The starting design was a 70-residue minibinder that laid its second and third helices against a coenzyme A pyrophosphatase from the Bacteroidota/Chlorobiota group. All the structures and binding effects described here were computed, and none was measured.

Target sequence: MTAFRKFVVKLEEQLSNSLPGTAAQIKMAPITRLIELERERTEEEPRKSAVLILFYPDREKTKLVFIKRAIDQTVHSGQISFPGGKYENSDINLKMTALRETEEEIGIDPKQVTIIGSLSKLYIPPSNFDVYPFVGFLLKKPQLNGNHEVQHILEVYFDELRKPGTCVEKAIFHRTGKEVLVPSYAIQNEIIWGATAMMLAELLKITEGT

Starting binder: MSIEDMNYDEFVKALEERLKAFAEEQGVDPERVKRFLRLIKKFVRAFRKLTPDDKELFWKFVDQFEDLVR

Here is the predicted structure of the unmutated complex.
Amino acid sequence: MTAFRKFVVKLEEQLSNSLPGTAAQIKMAPITRLIELERERTEEEPRKSAVLILFYPDREKTKLVFIKRAIDQTVHSGQISFPGGKYENSDINLKMTALRETEEEIGIDPKQVTIIGSLSKLYIPPSNFDVYPFVGFLLKKPQLNGNHEVQHILEVYFDELRKPGTCVEKAIFHRTGKEVLVPSYAIQNEIIWGATAMMLAELLKITEGT
Amino acid sequence: MSIEDMNYDEFVKALEERLKAFAEEQGVDPERVKRFLRLIKKFVRAFRKLTPDDKELFWKFVDQFEDLVR
């Protein structure tokens, strides 16, 4: 059995166990998120979104994929995220949301993806969204084709996220104008932080020792 | 007693005492501080065991909160 197949079998087992949830996610939470949670008390049900954490083999190593969002007028302009997006009424379920958005954004055929589990749901206070992270894999290294929403596709060897020095602090500005340091992952001259980093924190926690 | 040596209950109490003192000393809205404390305690309770690094994480969150609202 290949190293990639061993990784996937183990990951599926790990995802079937009790997830660490908030205790893992909070380690990569920016203080600005905690401030928004402290202040925000909305009565509206959160809207739903889904992302796909997609693994595939490359030369007997495990890769996963992120996208750098196109520069636009949204709050997510230029951010690094997993492929994914908002639930639409035509989606049968949130797995379909994740798969549909991944096909649209990076050209992956949903039929080639095997979903093996999910990470803990993550609430995003500023936008009042729940993000549902699904975990899946491809049997072969894919050809990836970004659409107009994608500035860059970022393919990362999973082991790179575990290297010393990858977890760093990023300076951001709170709306009060004060500078704050937030936790992040620095990879390939990109900075992954916020919700994506929080989901990565849980993923890295459940895969410790693999 | 250092933070590293505190058990769970001692650490939660230390957080409460620090934030209460901060609110009194700085004249920050006590209700805002109370809401933040409630949130921090909720997150602390998500941990089955607090390592020294976990305690340092929460102490850093308190540092940053105080800097932002001061």

The middle of the interface was hydrophobic. The binder's Phe36, Leu39 and Phe43 on helix 2, Phe47 in the following loop, and Leu57, Phe61, Phe65 and Leu68 on helix 3 covered a largely helical patch of the target that included Ile26, Ile31, Leu34, Ile35 and Leu37. Around it, salt bridges reached the target's Lys27, Glu38 and Glu169. A script chose the swaps, and each mutant was built from and compared with the best design so far.

The predicted effect of Phe36 to Trp on binding was strongly negative. From helix 2, the phenylalanine had rested against the target's Ile31, Leu34 and Glu38. With tryptophan there, the binder could no longer be placed reliably on the target. The larger double ring probably needed more room than this spot offered.

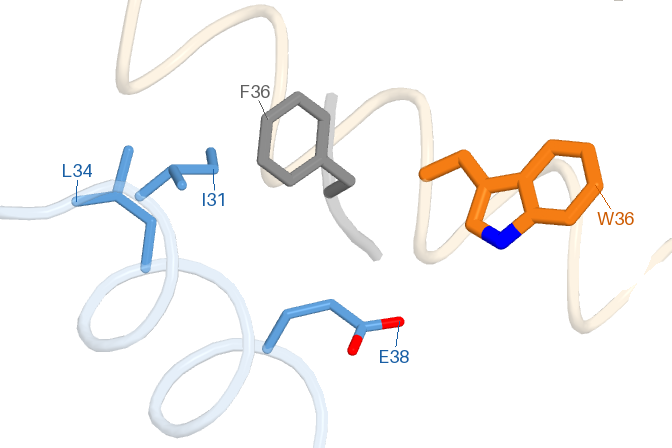
Phe36 to Trp overlaid on the earlier pose, with the old side chain gray, the new one orange, and the target's Ile31, Leu34 and Glu38 blue. Dashes in these pictures mark polar contacts in a single prediction; the discussion ignores those that don't recur across predictions.

Phe47 to Lys seemed to hurt modelled binding. The loop's phenylalanine had touched the target's Ala23, Ile26 and Lys27, whereas lysine reached only Ala23, hydrogen bonding to its backbone. The binder's Asp54 also lost its salt bridge to Lys27, and its Phe61 came away from the target's Ile31. A new positive charge near the target's own lysine may have unsettled this edge.

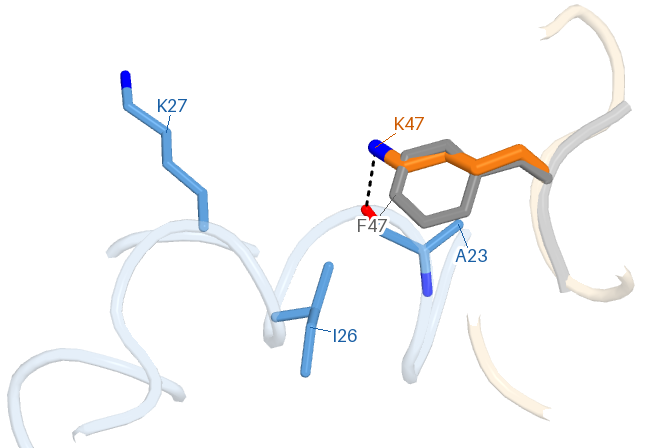
Phe47 to Lys beside the target's Ala23, Ile26 and Lys27.

Arg32 to Asn was predicted to make a weaker binder. This helix 2 arginine had formed a salt bridge with the target's Glu38, while the short, neutral asparagine found no lasting partner. The binder's nearby Arg35 also lost its hydrogen bond to the Glu38 backbone. Arg32 had sat close to the target's positively charged Arg39, but the salt bridge apparently outweighed any repulsion.

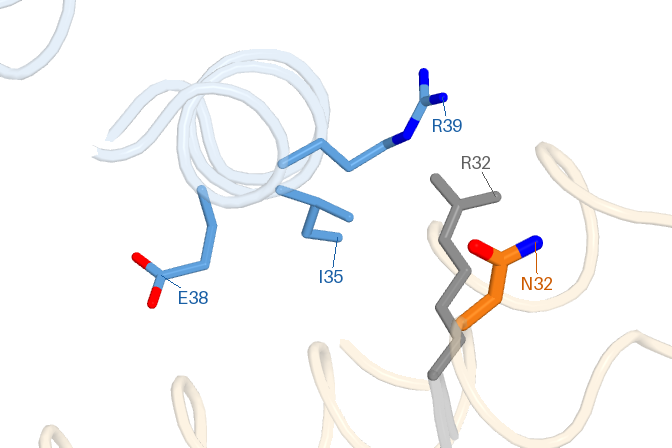
Arg32 to Asn with the target's Ile35, Glu38 and Arg39.

Modelling Phe47 to Tyr suggested much poorer binding. The loop's contacts with the target's Ala23, Ile26 and Lys27 gave way to an uncertain placement of the whole binder. Tyrosine adds only a hydroxyl, but on the tip of a rigid ring that group may have had neither space nor a hydrogen bonding partner.

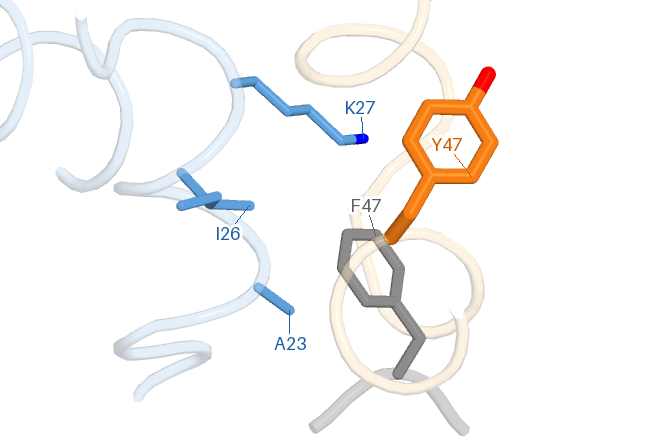
Phe47 to Tyr overlaid on the earlier pose, near the target's Ala23, Ile26 and Lys27.

For Asp54 to Asn, the computed change in binding was a decrease. Asparagine has nearly the shape of aspartate without the charge, and this helix 3 position no longer paired with the target's Lys27. The binder's Phe47 lost touch with that lysine too. Such a close substitution pointed to the negative charge as the useful feature.

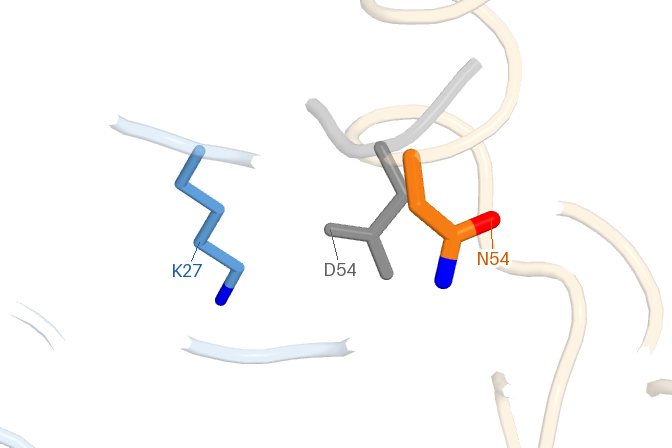
Asp54 to Asn and the target's Lys27.

Leu39 to Asp had a negative effect on predicted binding. The helix 2 leucine had leaned on the target's Leu34, Leu37 and Glu38, and aspartate kept only Leu37. A carboxylate was probably a poor match for greasy leucines and a neighbouring acid. The starting design remained the best so far.

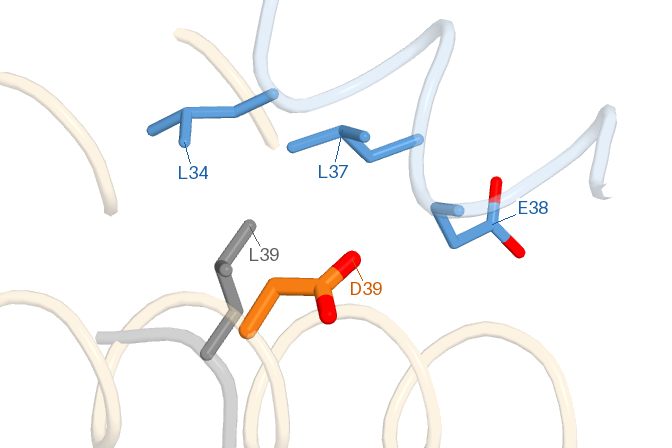
Leu39 to Asp facing the target's Leu34, Leu37 and Glu38.

Leu39 to Val appeared to help binding in the model. Valine kept the contacts with the target's Leu34, Leu37 and Glu38. Elsewhere, the binder's Phe43 now reached the target's Leu37 and its Phe61 reached Ala29, although its Phe47 let go of Lys27. Unlike aspartate, valine shortened the side chain while keeping it hydrophobic, which may have let the surrounding rings settle closer. Val39 was carried forward.

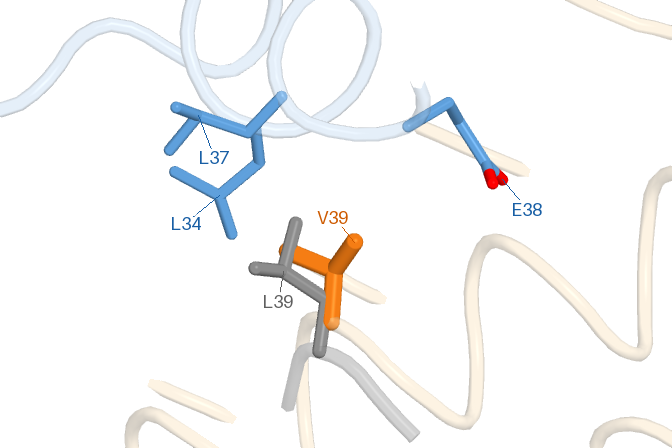
Leu39 to Val facing the target's Leu34, Leu37 and Glu38.

Phe65 to Leu was expected to weaken binding relative to the Val39 design. Both side chains touched the target's Ile35 from helix 3, so the visible differences lay elsewhere. The binder's Phe36 and Leu68 lost the target's Ile31, with Phe36 picking up Ile35 and Glu38 instead. The ring at position 65 may have helped hold its neighbours in place.

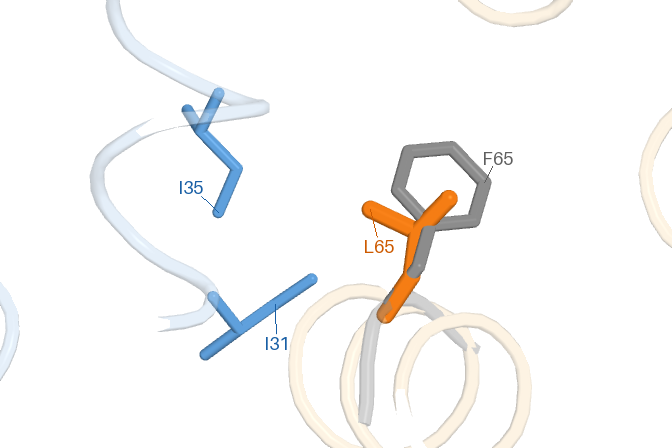
Phe65 to Leu with the target's Ile31 and Ile35.

Calculations on Phe47 to Tyr, now alongside Val39, pointed to far poorer binding. In this background the phenylalanine touched only the target's Ala23 and Ile26, yet tyrosine again left the binder without a dependable position. The rearrangement that came with Val39 had apparently made the hydroxyl no more welcome.

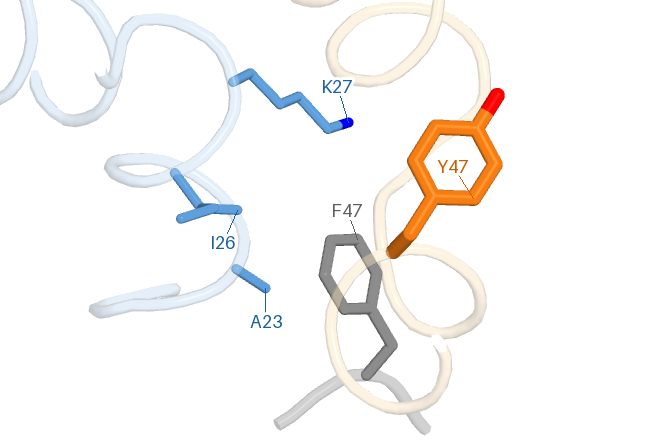
Phe47 to Tyr laid onto the earlier pose, beside the target's Ala23, Ile26 and Lys27.

With Phe36 to Tyr, the change in predicted binding was a steep drop. Phenylalanine had been sitting against the target's Ile31 and Leu34, and the mutant gave no convincing complex. Together with the tryptophan result, this suggested a snug hydrophobic site with little tolerance for a larger or more polar ring.

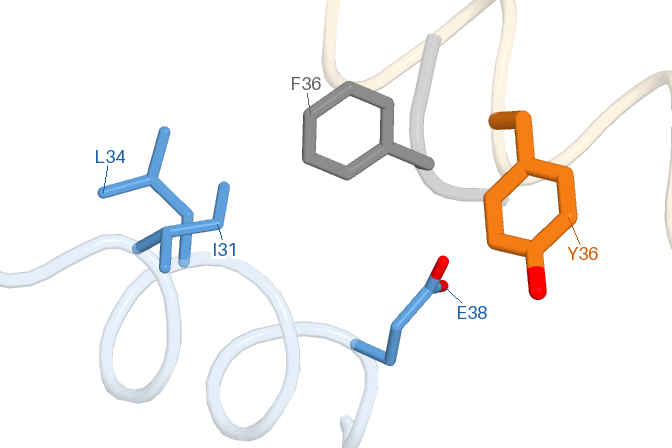
Phe36 to Tyr laid onto the earlier pose, beside the target's Ile31, Leu34 and Glu38.

The modelled effect of Phe47 to Gln on binding was roughly neutral. Glutamine gave up the target's Ile26 but stayed against Ala23 and hydrogen bonded to its backbone. The binder's Ala46 and Leu57 lost the target's Thr22 and Ile26, respectively. The new bond may have offset the lost packing, without lysine's charge or tyrosine's rigid bulk. The swap was not kept.

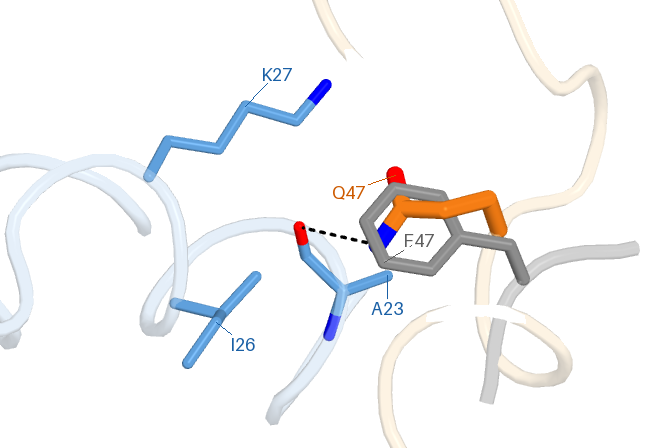
Phe47 to Gln near the target's Ala23, Ile26 and Lys27.

Leu68 to His looked very damaging to predicted binding. Near the end of helix 3, leucine had spanned separate stretches of the target chain, touching Ile31 and Ile35 in one and His174, Lys178 and Val180 in the other. Its backbone also hydrogen bonded to Lys178. The mutant had no trustworthy placement, perhaps because a flat, polar ring could not fill that largely hydrophobic space.

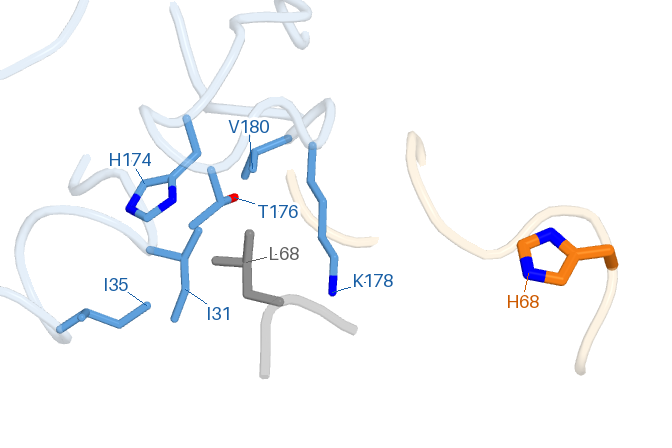
Leu68 to His overlaid on the earlier pose, among the target's Ile31, Ile35, His174, Thr176, Lys178 and Val180.

Lys41 to Leu was predicted to make a stronger binder. Neither side chain at this helix 2 position made lasting contact with the target, so the contacts did not explain the gain. Leucine favours helices and might have steadied the binder's own fold. The mutant, carrying Val39 and Leu41, became the best design so far.

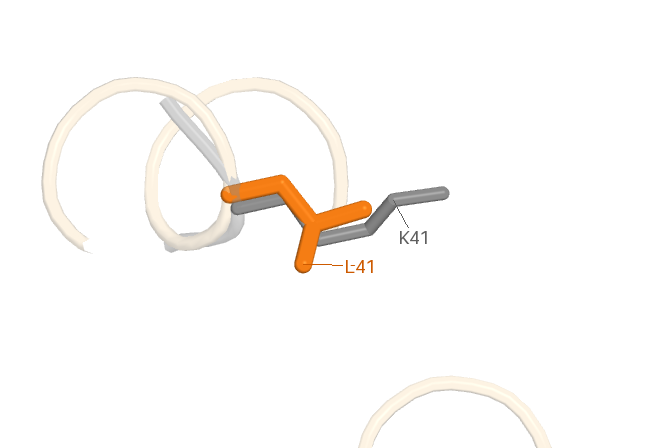
Lys41 to Leu, with no target residue close enough to draw.

Modelling Phe47 to Gln on this new background suggested essentially unchanged binding. Glutamine again traded the target's Ile26 for a hydrogen bond to the Ala23 backbone. This time the binder's Ala46 shifted from the target's Thr22 to Ala23, and its Phe43 lost Leu34. The exchange again seemed about even, and Phe47 stayed.

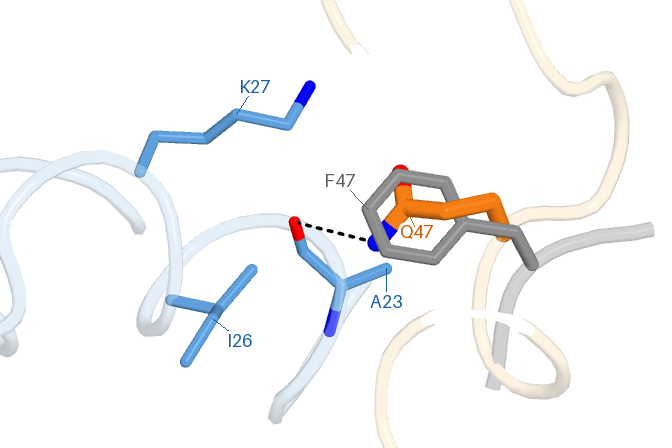
Phe47 to Gln with the target's Ala23, Ile26 and Lys27.

For Asp63 to Glu, computed binding showed no clear change. The swap lengthened a helix 3 side chain and preserved its charge, and neither version engaged the target steadily. That probably left the interface little to respond to, and Asp63 was retained.

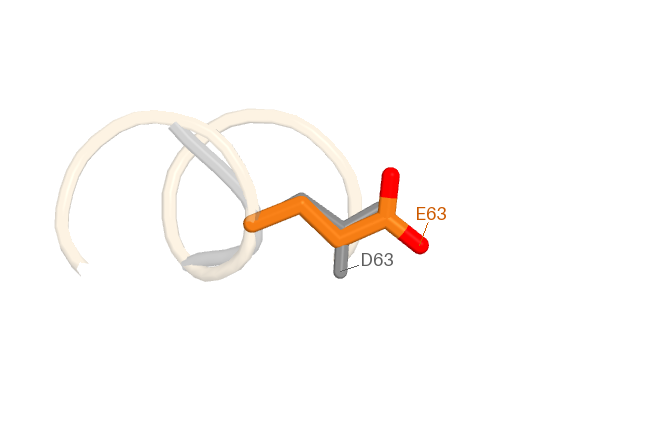
Asp63 to Glu, with no target residue near enough to show.

Lys34 to Gly had a strongly negative effect on predicted binding. Neither residue held on to the target, but the binder's adjacent Arg35 lost its hydrogen bond to the backbone of the target's Glu38. That loss alone seemed small for so large a drop. Glycine makes a backbone more flexible, and it may have loosened the part of helix 2 that presented Arg32, Arg35 and Phe36.

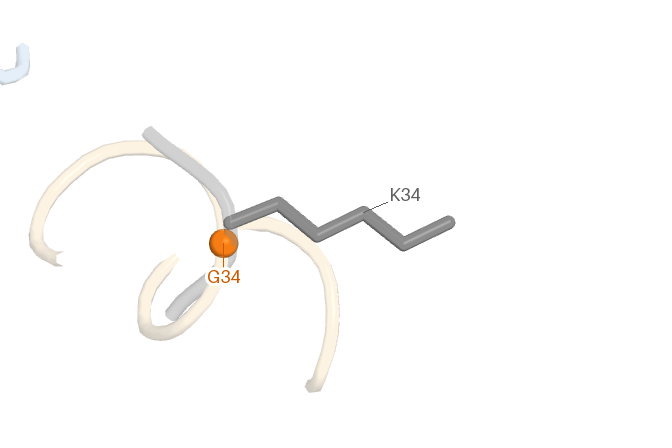
Lys34 to Gly, with no target residue within drawing range.

Lys60 to Leu seemed to hurt modelled binding badly. From helix 3, the lysine had formed a salt bridge with the target's Glu169, which leucine cannot do, and the mutant's position on the target became uncertain. That charge pair may have helped fix the helix's orientation. The swap was discarded.

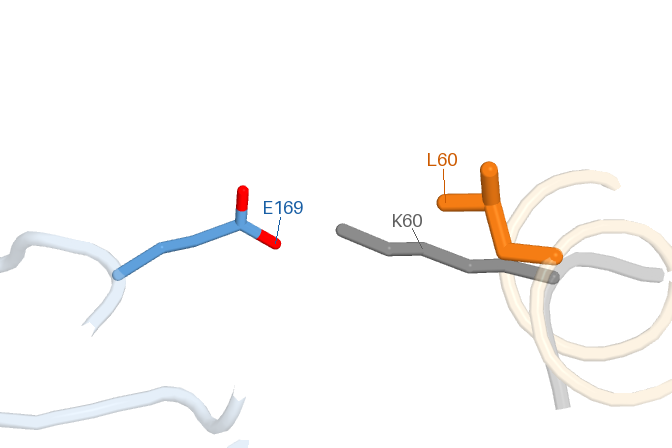
Lys60 to Leu overlaid on the earlier pose, near the target's Glu169.

The best design overall carried Leu39 to Val and Lys41 to Leu. It was predicted to bind better than the starting design, and its interface was modelled with confidence.

Final binder: MSIEDMNYDEFVKALEERLKAFAEEQGVDPERVKRFLRVILKFVRAFRKLTPDDKELFWKFVDQFEDLVR

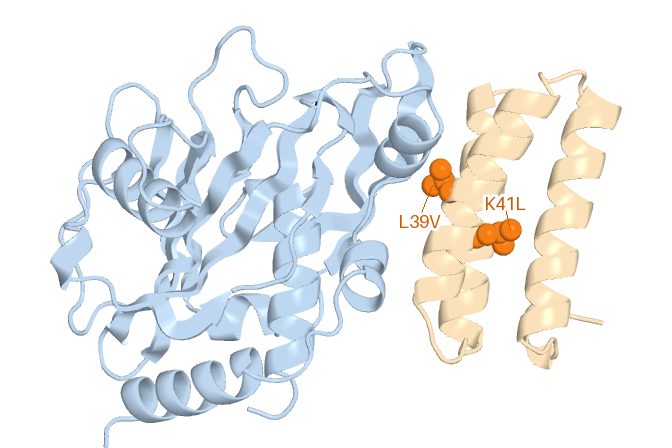
The whole final complex, with the target pale blue, the binder pale orange, and the changed side chains, Val39 and Leu41, as orange spheres.

Against this target, the predictions favoured a close-fitting hydrophobic face, built from the binder's Phe36, Val39, Phe43, Leu57, Phe61 and Leu68. Phenylalanine suited position 36 far better than tryptophan or tyrosine, a compact hydrophobic residue suited 39, and leucine far outdid histidine at 68. Phe43, Leu57 and Phe61 were never swapped, so their case rested on contacts alone. Phenylalanine also beat leucine at 65, although it had no steady target contact in the final model. Position 47 accepted phenylalanine or glutamine, but fared worse with lysine and much worse with tyrosine.

Around that face, the predictions favoured complementary charges: the binder's Arg32 and Arg35 against the target's Glu38, its Asp54 against Lys27, and its Lys60 against Glu169. Away from the target, they preferred leucine to lysine at 41. The changes to avoid were neutralising the salt bridges, putting bulkier rings or polar groups into the hydrophobic centre, and placing glycine at position 34 in helix 2.